# Nanobody replacements against a CBS domain-containing protein

The target is a CBS domain-containing protein from Rhodanobacteraceae.

Target sequence: MQVHKLCTHQVVSVSPAASVTEAARLMRQRHVGMLVVVEQPNGERIPVGVLTDRDIVIQVVAPEVPCAQLRVDEVMTRDPATCSHDELLLDAVARMRTHGVRRLPVLNAKGGLCGLLSLDDIYGALGVYLQEMSRALVRGQVREMEARP

Starting nanobody, numbered sequentially along the chain: QVQLVETGGGLVQTGGSLRLSCKASGRTFSIDAMGWFRQAPGKERDFVAKISWSSGSTTYADSVKGRFTISRDNASNMVYLLMNNLKPEDTAVYYCAAGTLDAGGGRLPQWYDYWGQGTQVTVSS

Predicted structure:
């Protein structure tokens, strides 16, 4: 199974030149805890970093740094781990484990951002399969009981 | 809990060089980054350079790039600042700083938890 089959294709991104305040507002408005930081030199969103709500807590809120004076590129994690859209899902999951991350930006053939792969989405898909297998098992028991008085 | 002591300051002529040293002692295994700041009379404390303790990656203020080099010796808990081609505007008290967080840019004093007492560098014309 390839990554593009399970990844989220609407990925929230931000400019490295944006303020940390703008980034935090975007996280709140879009209900996300992570933004992919992108540059768009030719209209393609090229990932240059990631910024998480934890980064803001630890680097900005806790040390009481004024958010309006900080740019995203001063707080972000540079050179994030990513995966290819056509990569095998299990290889991408192994990369999450190796890097200690729950999400990977997904790149198209041009290296542009085209998705976000998350463990939450993978767990959700596996849960659906487990539910369907359980229903098949229960259905078999009901049929056997109905055939035998 | 971490103490920092700077040495190596002094008087030097324009174009000269100095090497500052900072010895960290105490609970030094908790340090994730170290850096140098400087403060000229009547001015705010300005960022000079930072080094990540684990990766060794460095960040420099634009005003010192190409002239100053930050380095570390993890075994001796030392951080160094080699200052070449010194200018009168480099005259300041130089402070060693250490943080328990390797903050991204490293340029803000708020990202550092421990500070030395400073060493004077004077560049004469």
């Amino acid at each position: 199974m390839q990554v593009h089959k399970l990844c989220t294709h609407q990925v929230v991104s931000v400019s490295p030149a944006a303020s940390v305040t703008e980034a935090a507002r975007l996280m709140r408005q879009r209900h996300v805890g992570m933004l992919v930081v992108v540059e768009q030199p030719n209209g393609e969103r090229i990932p240059v970093g990631v910024l998480t709500d934890r980064d803001i807590v630890i680097q900005v809120v806790a040390p009481e740094v004024p958010c309006a004076q900080l740019r995203v590129d001063e707080v972000m994690t540079r050179d994030p781990a990513t995966c290819s859209h056509d990569e095998l899902l299990l290889d991408a999951v192994a990369r999450m484990r190796t890097h200690g991350v729950r999400r990977l930006p997904v790149l198209n053939a041009k290296g542009g951002l085209c998705g976000l792969l998350s463990l939450d989405d993978i767990y959700g898909a596996l849960g659906v399969y487990l539910q369907e297998m359980s229903r098949a098992l229960v259905r078999g028991q009901v049929r056997e009981m109905e055939a035998r008085p | 809990q971490v103490q920092l002591v700077e040495t190596g300051g002094g008087l030097v002529q324009t174009g000269g060089s100095l090497r500052l040293s900072c010895k960290a002692s105490g609970r030094t295994f908790s340090i994730d980054a170290m850096g140098w700041f400087r403060q000229a009379p009547g001015k705010e404390r300005d960022f000079v350079a930072k080094i990540s303790w684990s990766s060794g990656s460095t960040t420099y203020a634009d005003s010192v790039k190409g002239r100053f080099t930050i380095s570390r010796d993890n075994a001796s808990n030392m951080v160094y600042l080699l200052m070449n081609n010194l200018k009168p505007e480099d005259t300041a008290v130089y402070y060693c700083a250490a943080g328990t967080l390797d903050a991204g840019g490293g340029r803000l004093p708020q990202w550092y938890d421990y500070w030395g007492q400073g060493t004077q560098v004077t560049v004469s014309s």

All structures and changes in binding described here are computed, not measured.

## Trial 1: G105A

The nanobody's G105, in CDR3, forms a backbone-to-backbone hydrogen bond with E74 in a target helix. Replacing it with alanine is predicted to impair binding, so the starting design stays. The variant has no reliable modelled pose. Even a methyl group may crowd this close approach or restrict a bend that glycine allows.

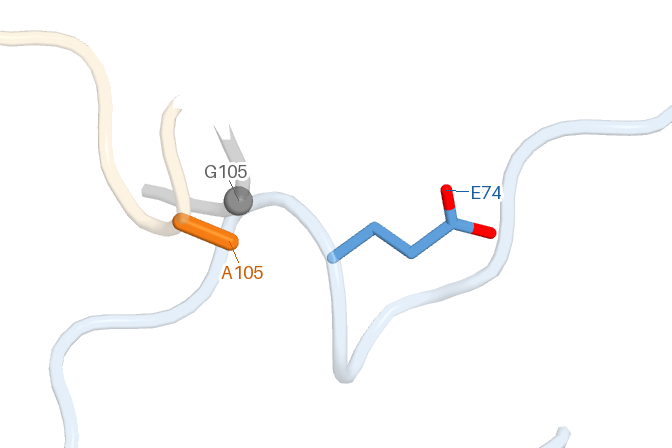
G105A beside target E74, with the old side chain gray, the new one orange and target residues blue. These views use one predicted model apiece and draw its polar contacts as dashes; some don't hold up in repeat predictions, and the text doesn't count them.

## Trial 2: G104F + L108K

The backbone of G104 hydrogen-bonds to target Q59, and L108 rests against target V65. Together, these replacements are predicted to impair binding greatly. The complex becomes uncertain, and either lost flexibility at 104 or a charge against valine could be responsible.

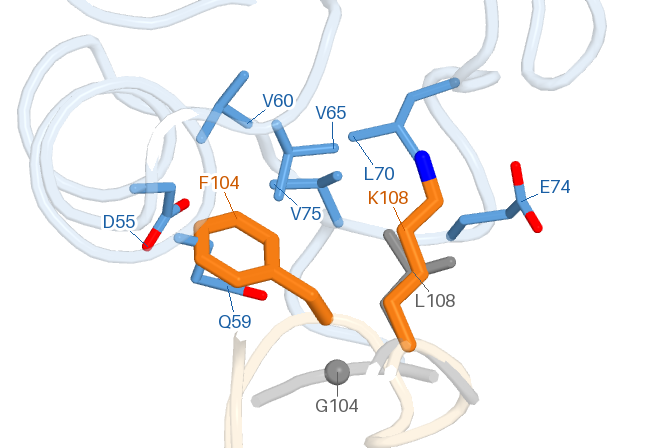
G104F + L108K laid onto the earlier pose, with target residues including Q59, V65 and E74.

## Trial 3: L101V + A103R

L101 lies against I58 and Q59 on a target helix, and A103 also touches Q59. The prediction for this pair is impaired binding. No dependable pose shows whether the shorter valine or the long, positive arginine is the cause.

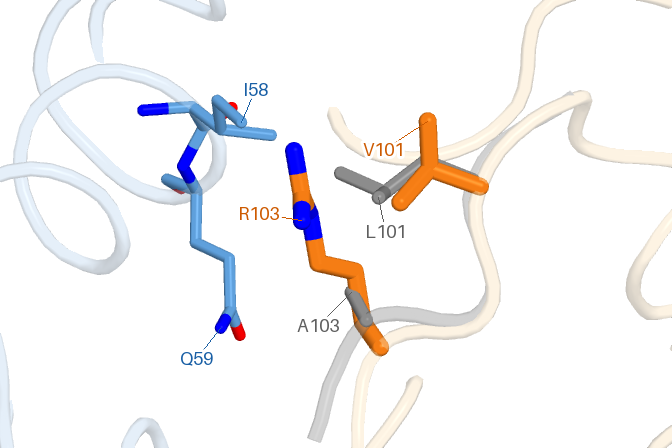
L101V + A103R laid onto the earlier pose near target I58 and Q59.

## Trial 4: L101E

Glutamate alone replaces the leucine that covers target I58 and Q59. Predicted binding is severely impaired. The binder's placement is unresolved, but a carboxylate is probably costly to shield from water against nonpolar I58.

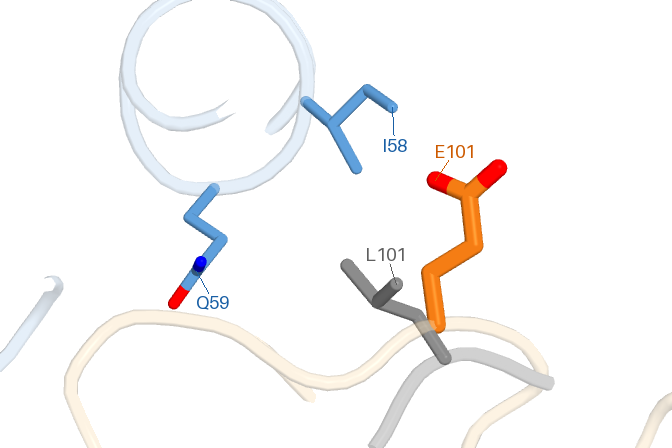
L101E laid onto the earlier pose beside target I58 and Q59.

## Trial 5: L101V + L108Q

This trial changes both the leucine at target I58 and Q59 and the leucine at target V65. It is predicted to impair binding substantially. There is no trustworthy pose, though shortening one leucine and making the other polar may remove too much hydrophobic contact.

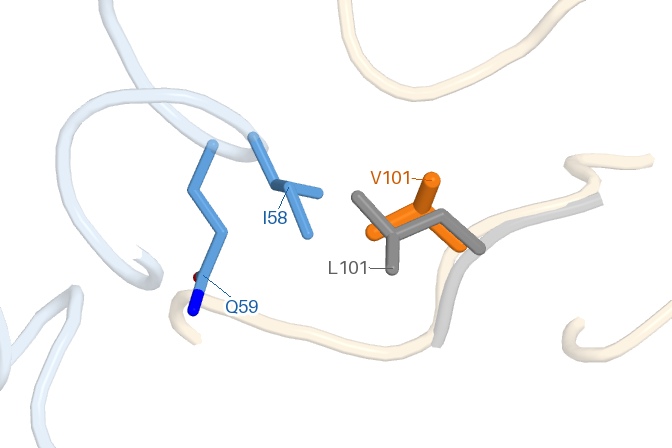
L101V from this pair, laid onto the earlier pose near target I58 and Q59.

## Trial 6: L101Y + Q110V

L101 meets target I58 and Q59, while Q110 leans on V65 in a target loop. A large impairment of binding is predicted, and the starting design remains the best design so far. With the pose in doubt, tyrosine's bulk and the loss of glutamine's reach or polarity are both possible causes.

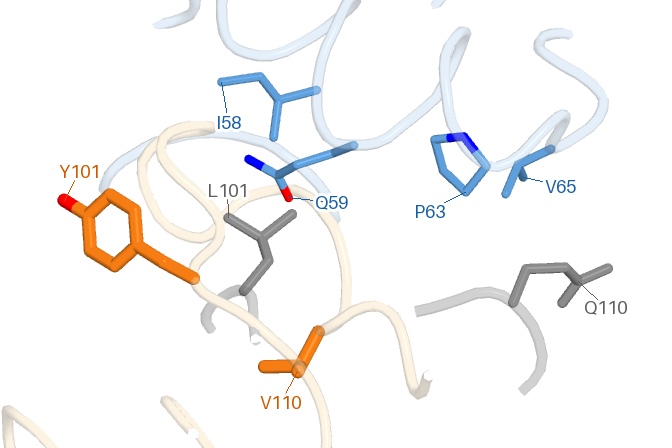
L101Y + Q110V laid onto the earlier pose near target I58, Q59, P63 and V65.

## Trial 7: W111F

W111 hydrogen-bonds to the backbone of target Q59 and sits against target L70. Phenylalanine is predicted to impair binding sharply. The model cannot place this variant with confidence. Phenylalanine is smaller and lacks the indole NH, suggesting that an aromatic ring alone is not enough here.

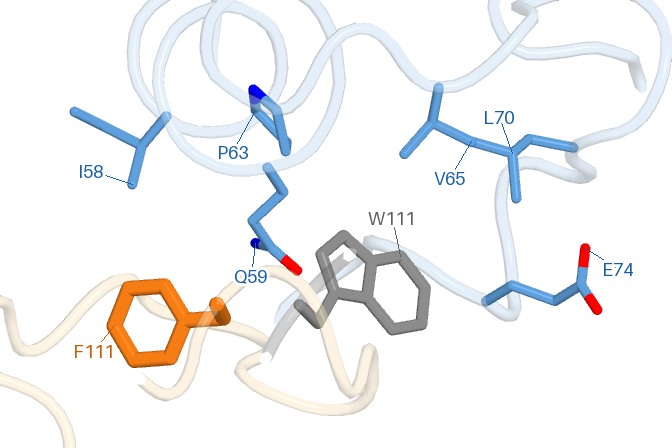
W111F among target residues including Q59, V65 and L70.

## Trial 8: R107K + Q110M

R107 forms a salt bridge with target E74, close to the like charge of target R71, and Q110 touches target V65. These replacements are predicted to impair binding. No firm pose emerges. Lysine keeps the charge but loses arginine's broad hydrogen-bonding group, methionine loses the amide, and either change could matter.

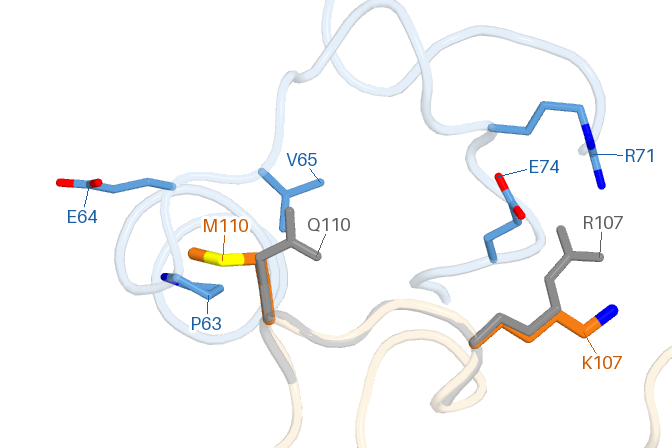
R107K + Q110M laid onto the earlier pose near target V65, R71 and E74.

## Trial 9: L101V + D102K

L101 contacts target I58 and Q59, whereas D102 has no lasting partner. The pair is predicted to improve binding and becomes the best design so far.

V101 keeps the contact with I58. K102 forms a salt bridge with target D55, lies against target Q59 and T77, and hydrogen-bonds to T77. The binder's W111 adds contact with Q59, and its R107 no longer sits close to target R71. A positive charge in place of a negative one near D55 is a plausible explanation, although neither replacement is tested alone.

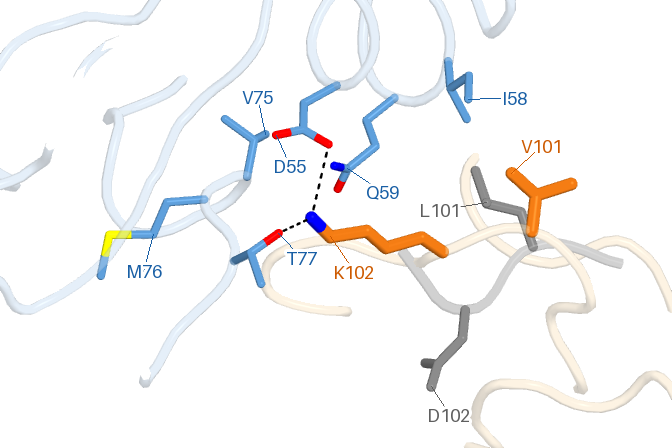
L101V + D102K with target residues including D55, I58, Q59 and T77.

## Trial 10: T100D

T100 makes no consistent contact with the target. With aspartate here, binding is predicted to improve, and the replacement is carried forward.

The backbone of D100 hydrogen-bonds to target Q59, while K102 reaches target V75. In exchange, G104 loses its bond to Q59, L108 eases off target V65, W111 lies less closely against Q59, and R107 is back near target R71. CDR3 seems to settle differently, but the contacts do not explain why aspartate helps.

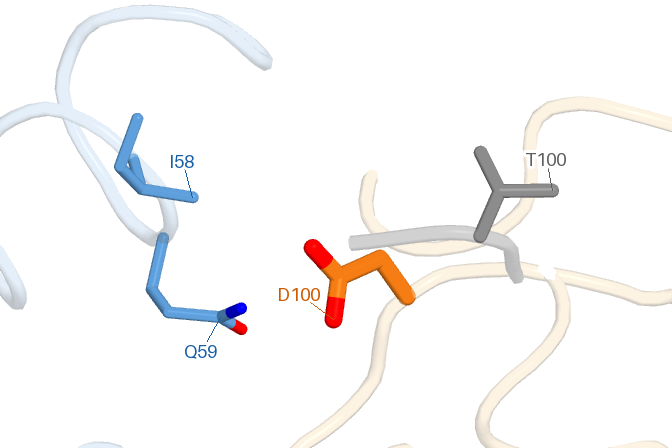
T100D near target I58 and Q59, with the old binder laid onto the new pose.

## Trial 11: D100H + R107N

D100 has its backbone bond to target Q59, and R107 lies along target E74 in a salt bridge, near R71. Replacing both is predicted to impair binding heavily. The pose is unreliable. Short, neutral asparagine cannot keep the salt bridge, though histidine may also contribute.

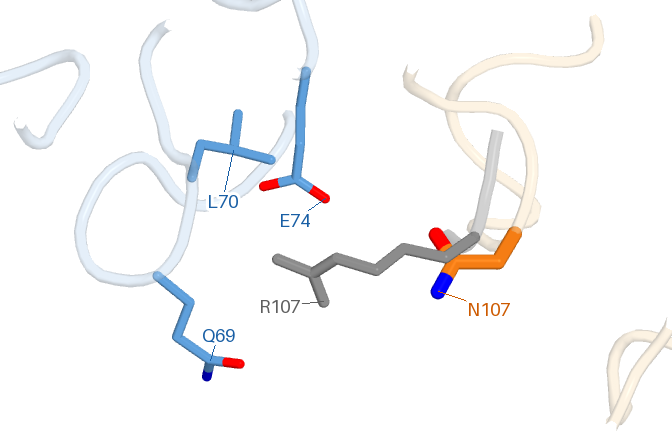
R107N from this pair, with target Q69, L70 and E74.

## Trial 12: Q110L

Q110, which touches target V65, becomes leucine. The model predicts greatly impaired binding. It offers no convincing pose to explain this. Since the variants carrying valine or methionine here also lose ground, glutamine's polarity or shape may matter even beside a hydrophobic residue.

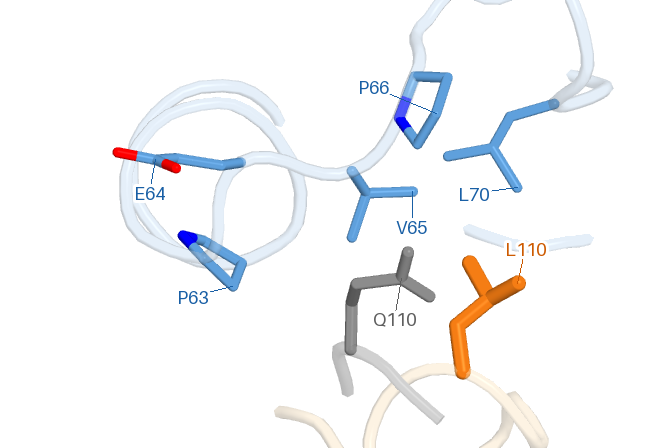
Q110L beside target P63, E64, V65, P66 and L70.

## Trial 13: A103D

In the best design so far, A103 no longer has a regular target contact. Aspartate is predicted to improve binding and is kept.

D103 only grazes R78 in a target loop. The binder's D100 gains a hydrogen bond to target Q59, and R107 is again clear of target R71. A polar side chain may suit the surroundings of R78, but so faint a contact leaves the reason uncertain.

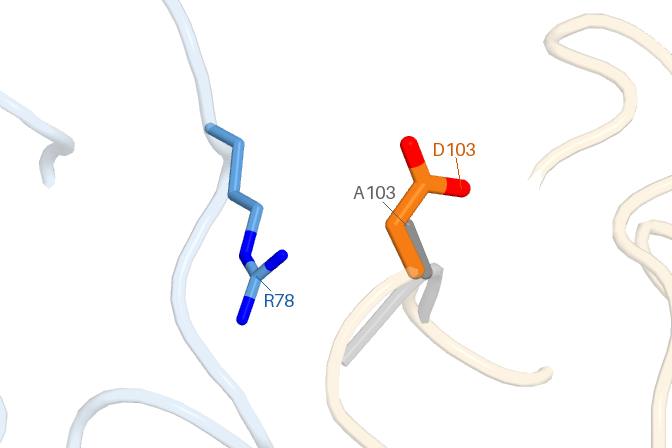
A103D near target R78.

## Trial 14: D32N + L108Y

D32, in CDR1, has no persistent target contact, and L108 now just brushes target V65 and L70. Improved binding is predicted for the pair, which becomes the best design so far.

N32 also lacks a steady partner, but Y108 lies against target V65, P66 and L70. Q110 firms up against V65, while D100 loses its backbone bond to target Q59 and R107 returns toward target R71. The broad ring probably covers this nonpolar patch better than leucine, although an effect of D32N cannot be excluded.

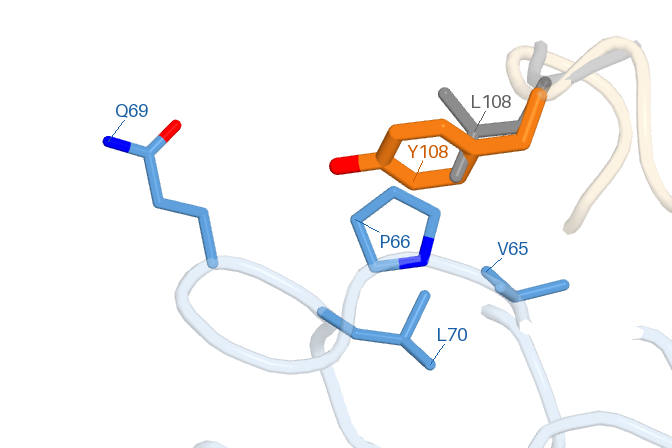
L108Y from this pair, with target V65, P66, Q69 and L70.

## Trial 15: D103E + G105Y

D103 skims target R78, and G105 holds its backbone bond to target E74. This combination is predicted to impair binding by a wide margin.

E103 still only skims R78. Y105 rests on target D73 and E74, but the backbone bond is gone. W111 gains contact with target V75 and loses a hydrogen bond to target Q59. Together with G105A, this suggests that a side chain at 105 disturbs the loop's fit, though D103E may share the blame.

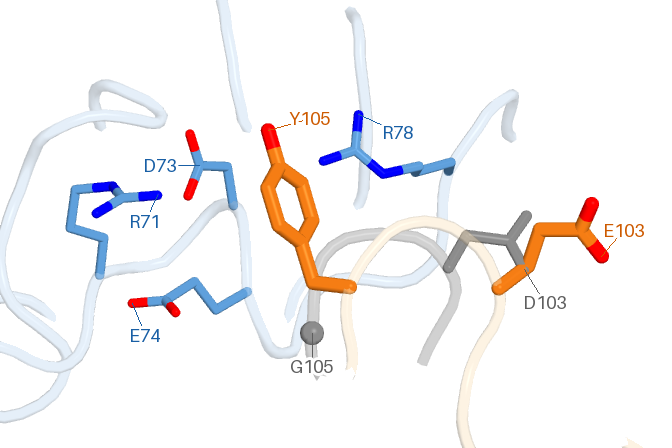
D103E + G105Y with target R71, D73, E74 and R78.

## Trial 16: G104D + Y108E

G104 lightly touches target D73, E74 and R78, while Y108 covers target V65, P66 and L70. Predicted binding is strongly impaired by these replacements. The pose is too uncertain to read, but aspartate could repel the nearby target acids, and glutamate is a poor match for the nonpolar patch.

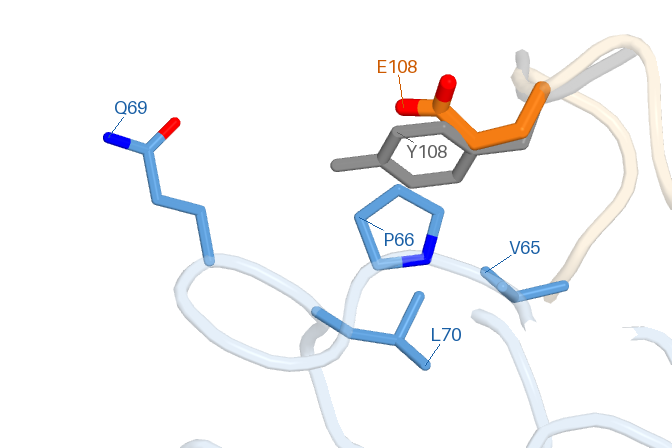
Y108E from this pair, laid onto the earlier pose near target V65, P66, Q69 and L70.

## Trial 17: D103Q

D103 has only its glancing contact with target R78. Glutamine leaves predicted binding essentially unchanged, so aspartate stays. Q103 lies more fully against R78, suggesting that a negative charge is not required here.

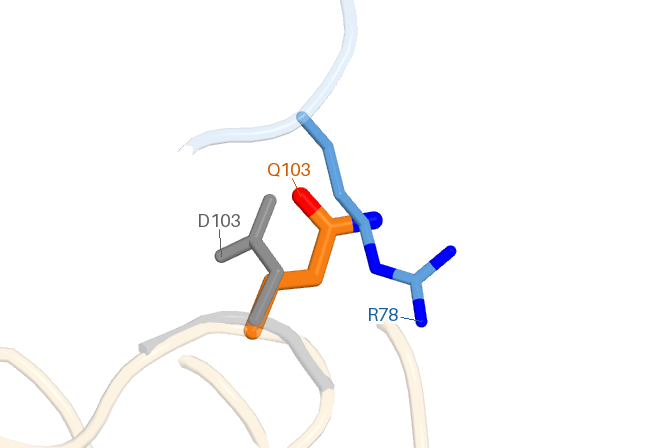
D103Q beside target R78.

## Trial 18: D100T

D100, now only brushing target I58 and Q59, reverts to threonine. Binding is predicted to stay about the same, and D100 is retained. T100 makes faint contact with Q59. The earlier benefit of aspartate may have depended on neighbouring residues that have since changed.

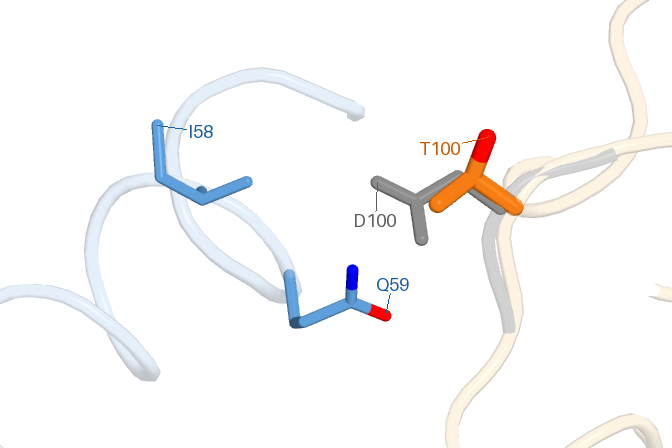
D100T near target I58 and Q59.

## The best design

The best design overall comes from trial 14 and carries D32N + T100D + L101V + D102K + A103D + L108Y. It has a confidently modelled interface and is predicted to bind far better than the start.

Final sequence: QVQLVETGGGLVQTGGSLRLSCKASGRTFSINAMGWFRQAPGKERDFVAKISWSSGSTTYADSVKGRFTISRDNASNMVYLLMNNLKPEDTAVYYCAAGDVKDGGGRYPQWYDYWGQGTQVTVSS

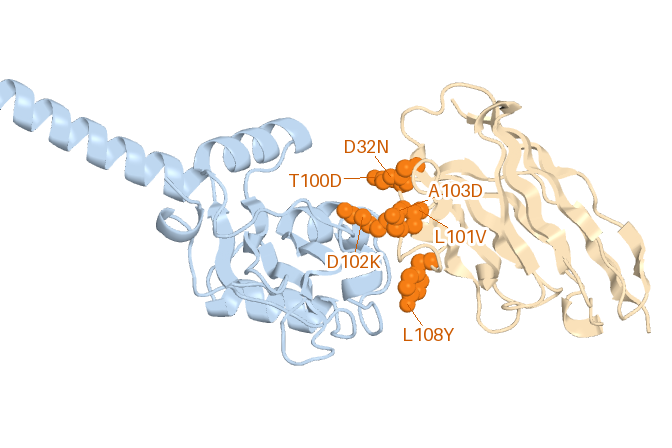
The whole final complex, with the target pale blue, the binder pale orange and side chains that differ from the start as orange spheres.

## What this target wants from a binder

The predictions favor a CDR3 that combines positive side chains at the target's acids with aromatic cover of its nonpolar patch. K102 pairs with target D55, hydrogen-bonds to T77 and lies against Q59 and V75. R107 pairs with target E74 and bonds to the backbone of Q69, apparently tolerating nearby R71.

Y108 covers target V65, P66 and L70, and Q110 meets target P63 and V65. W111 contacts V65 and L70 while hydrogen-bonding to Q59, including its backbone. G105 supplies the backbone bond to E74.

The predictions favor keeping a modest nonpolar side chain at binder position 101. Position 103 accepts aspartate or glutamine, and position 100 accepts aspartate or threonine in the final setting.

Single replacements argue against alanine at 105, glutamate at 101, leucine at 110 and phenylalanine at 111. Paired replacements argue less firmly against giving up G104 or R107, or putting lysine, glutamine or glutamate at 108.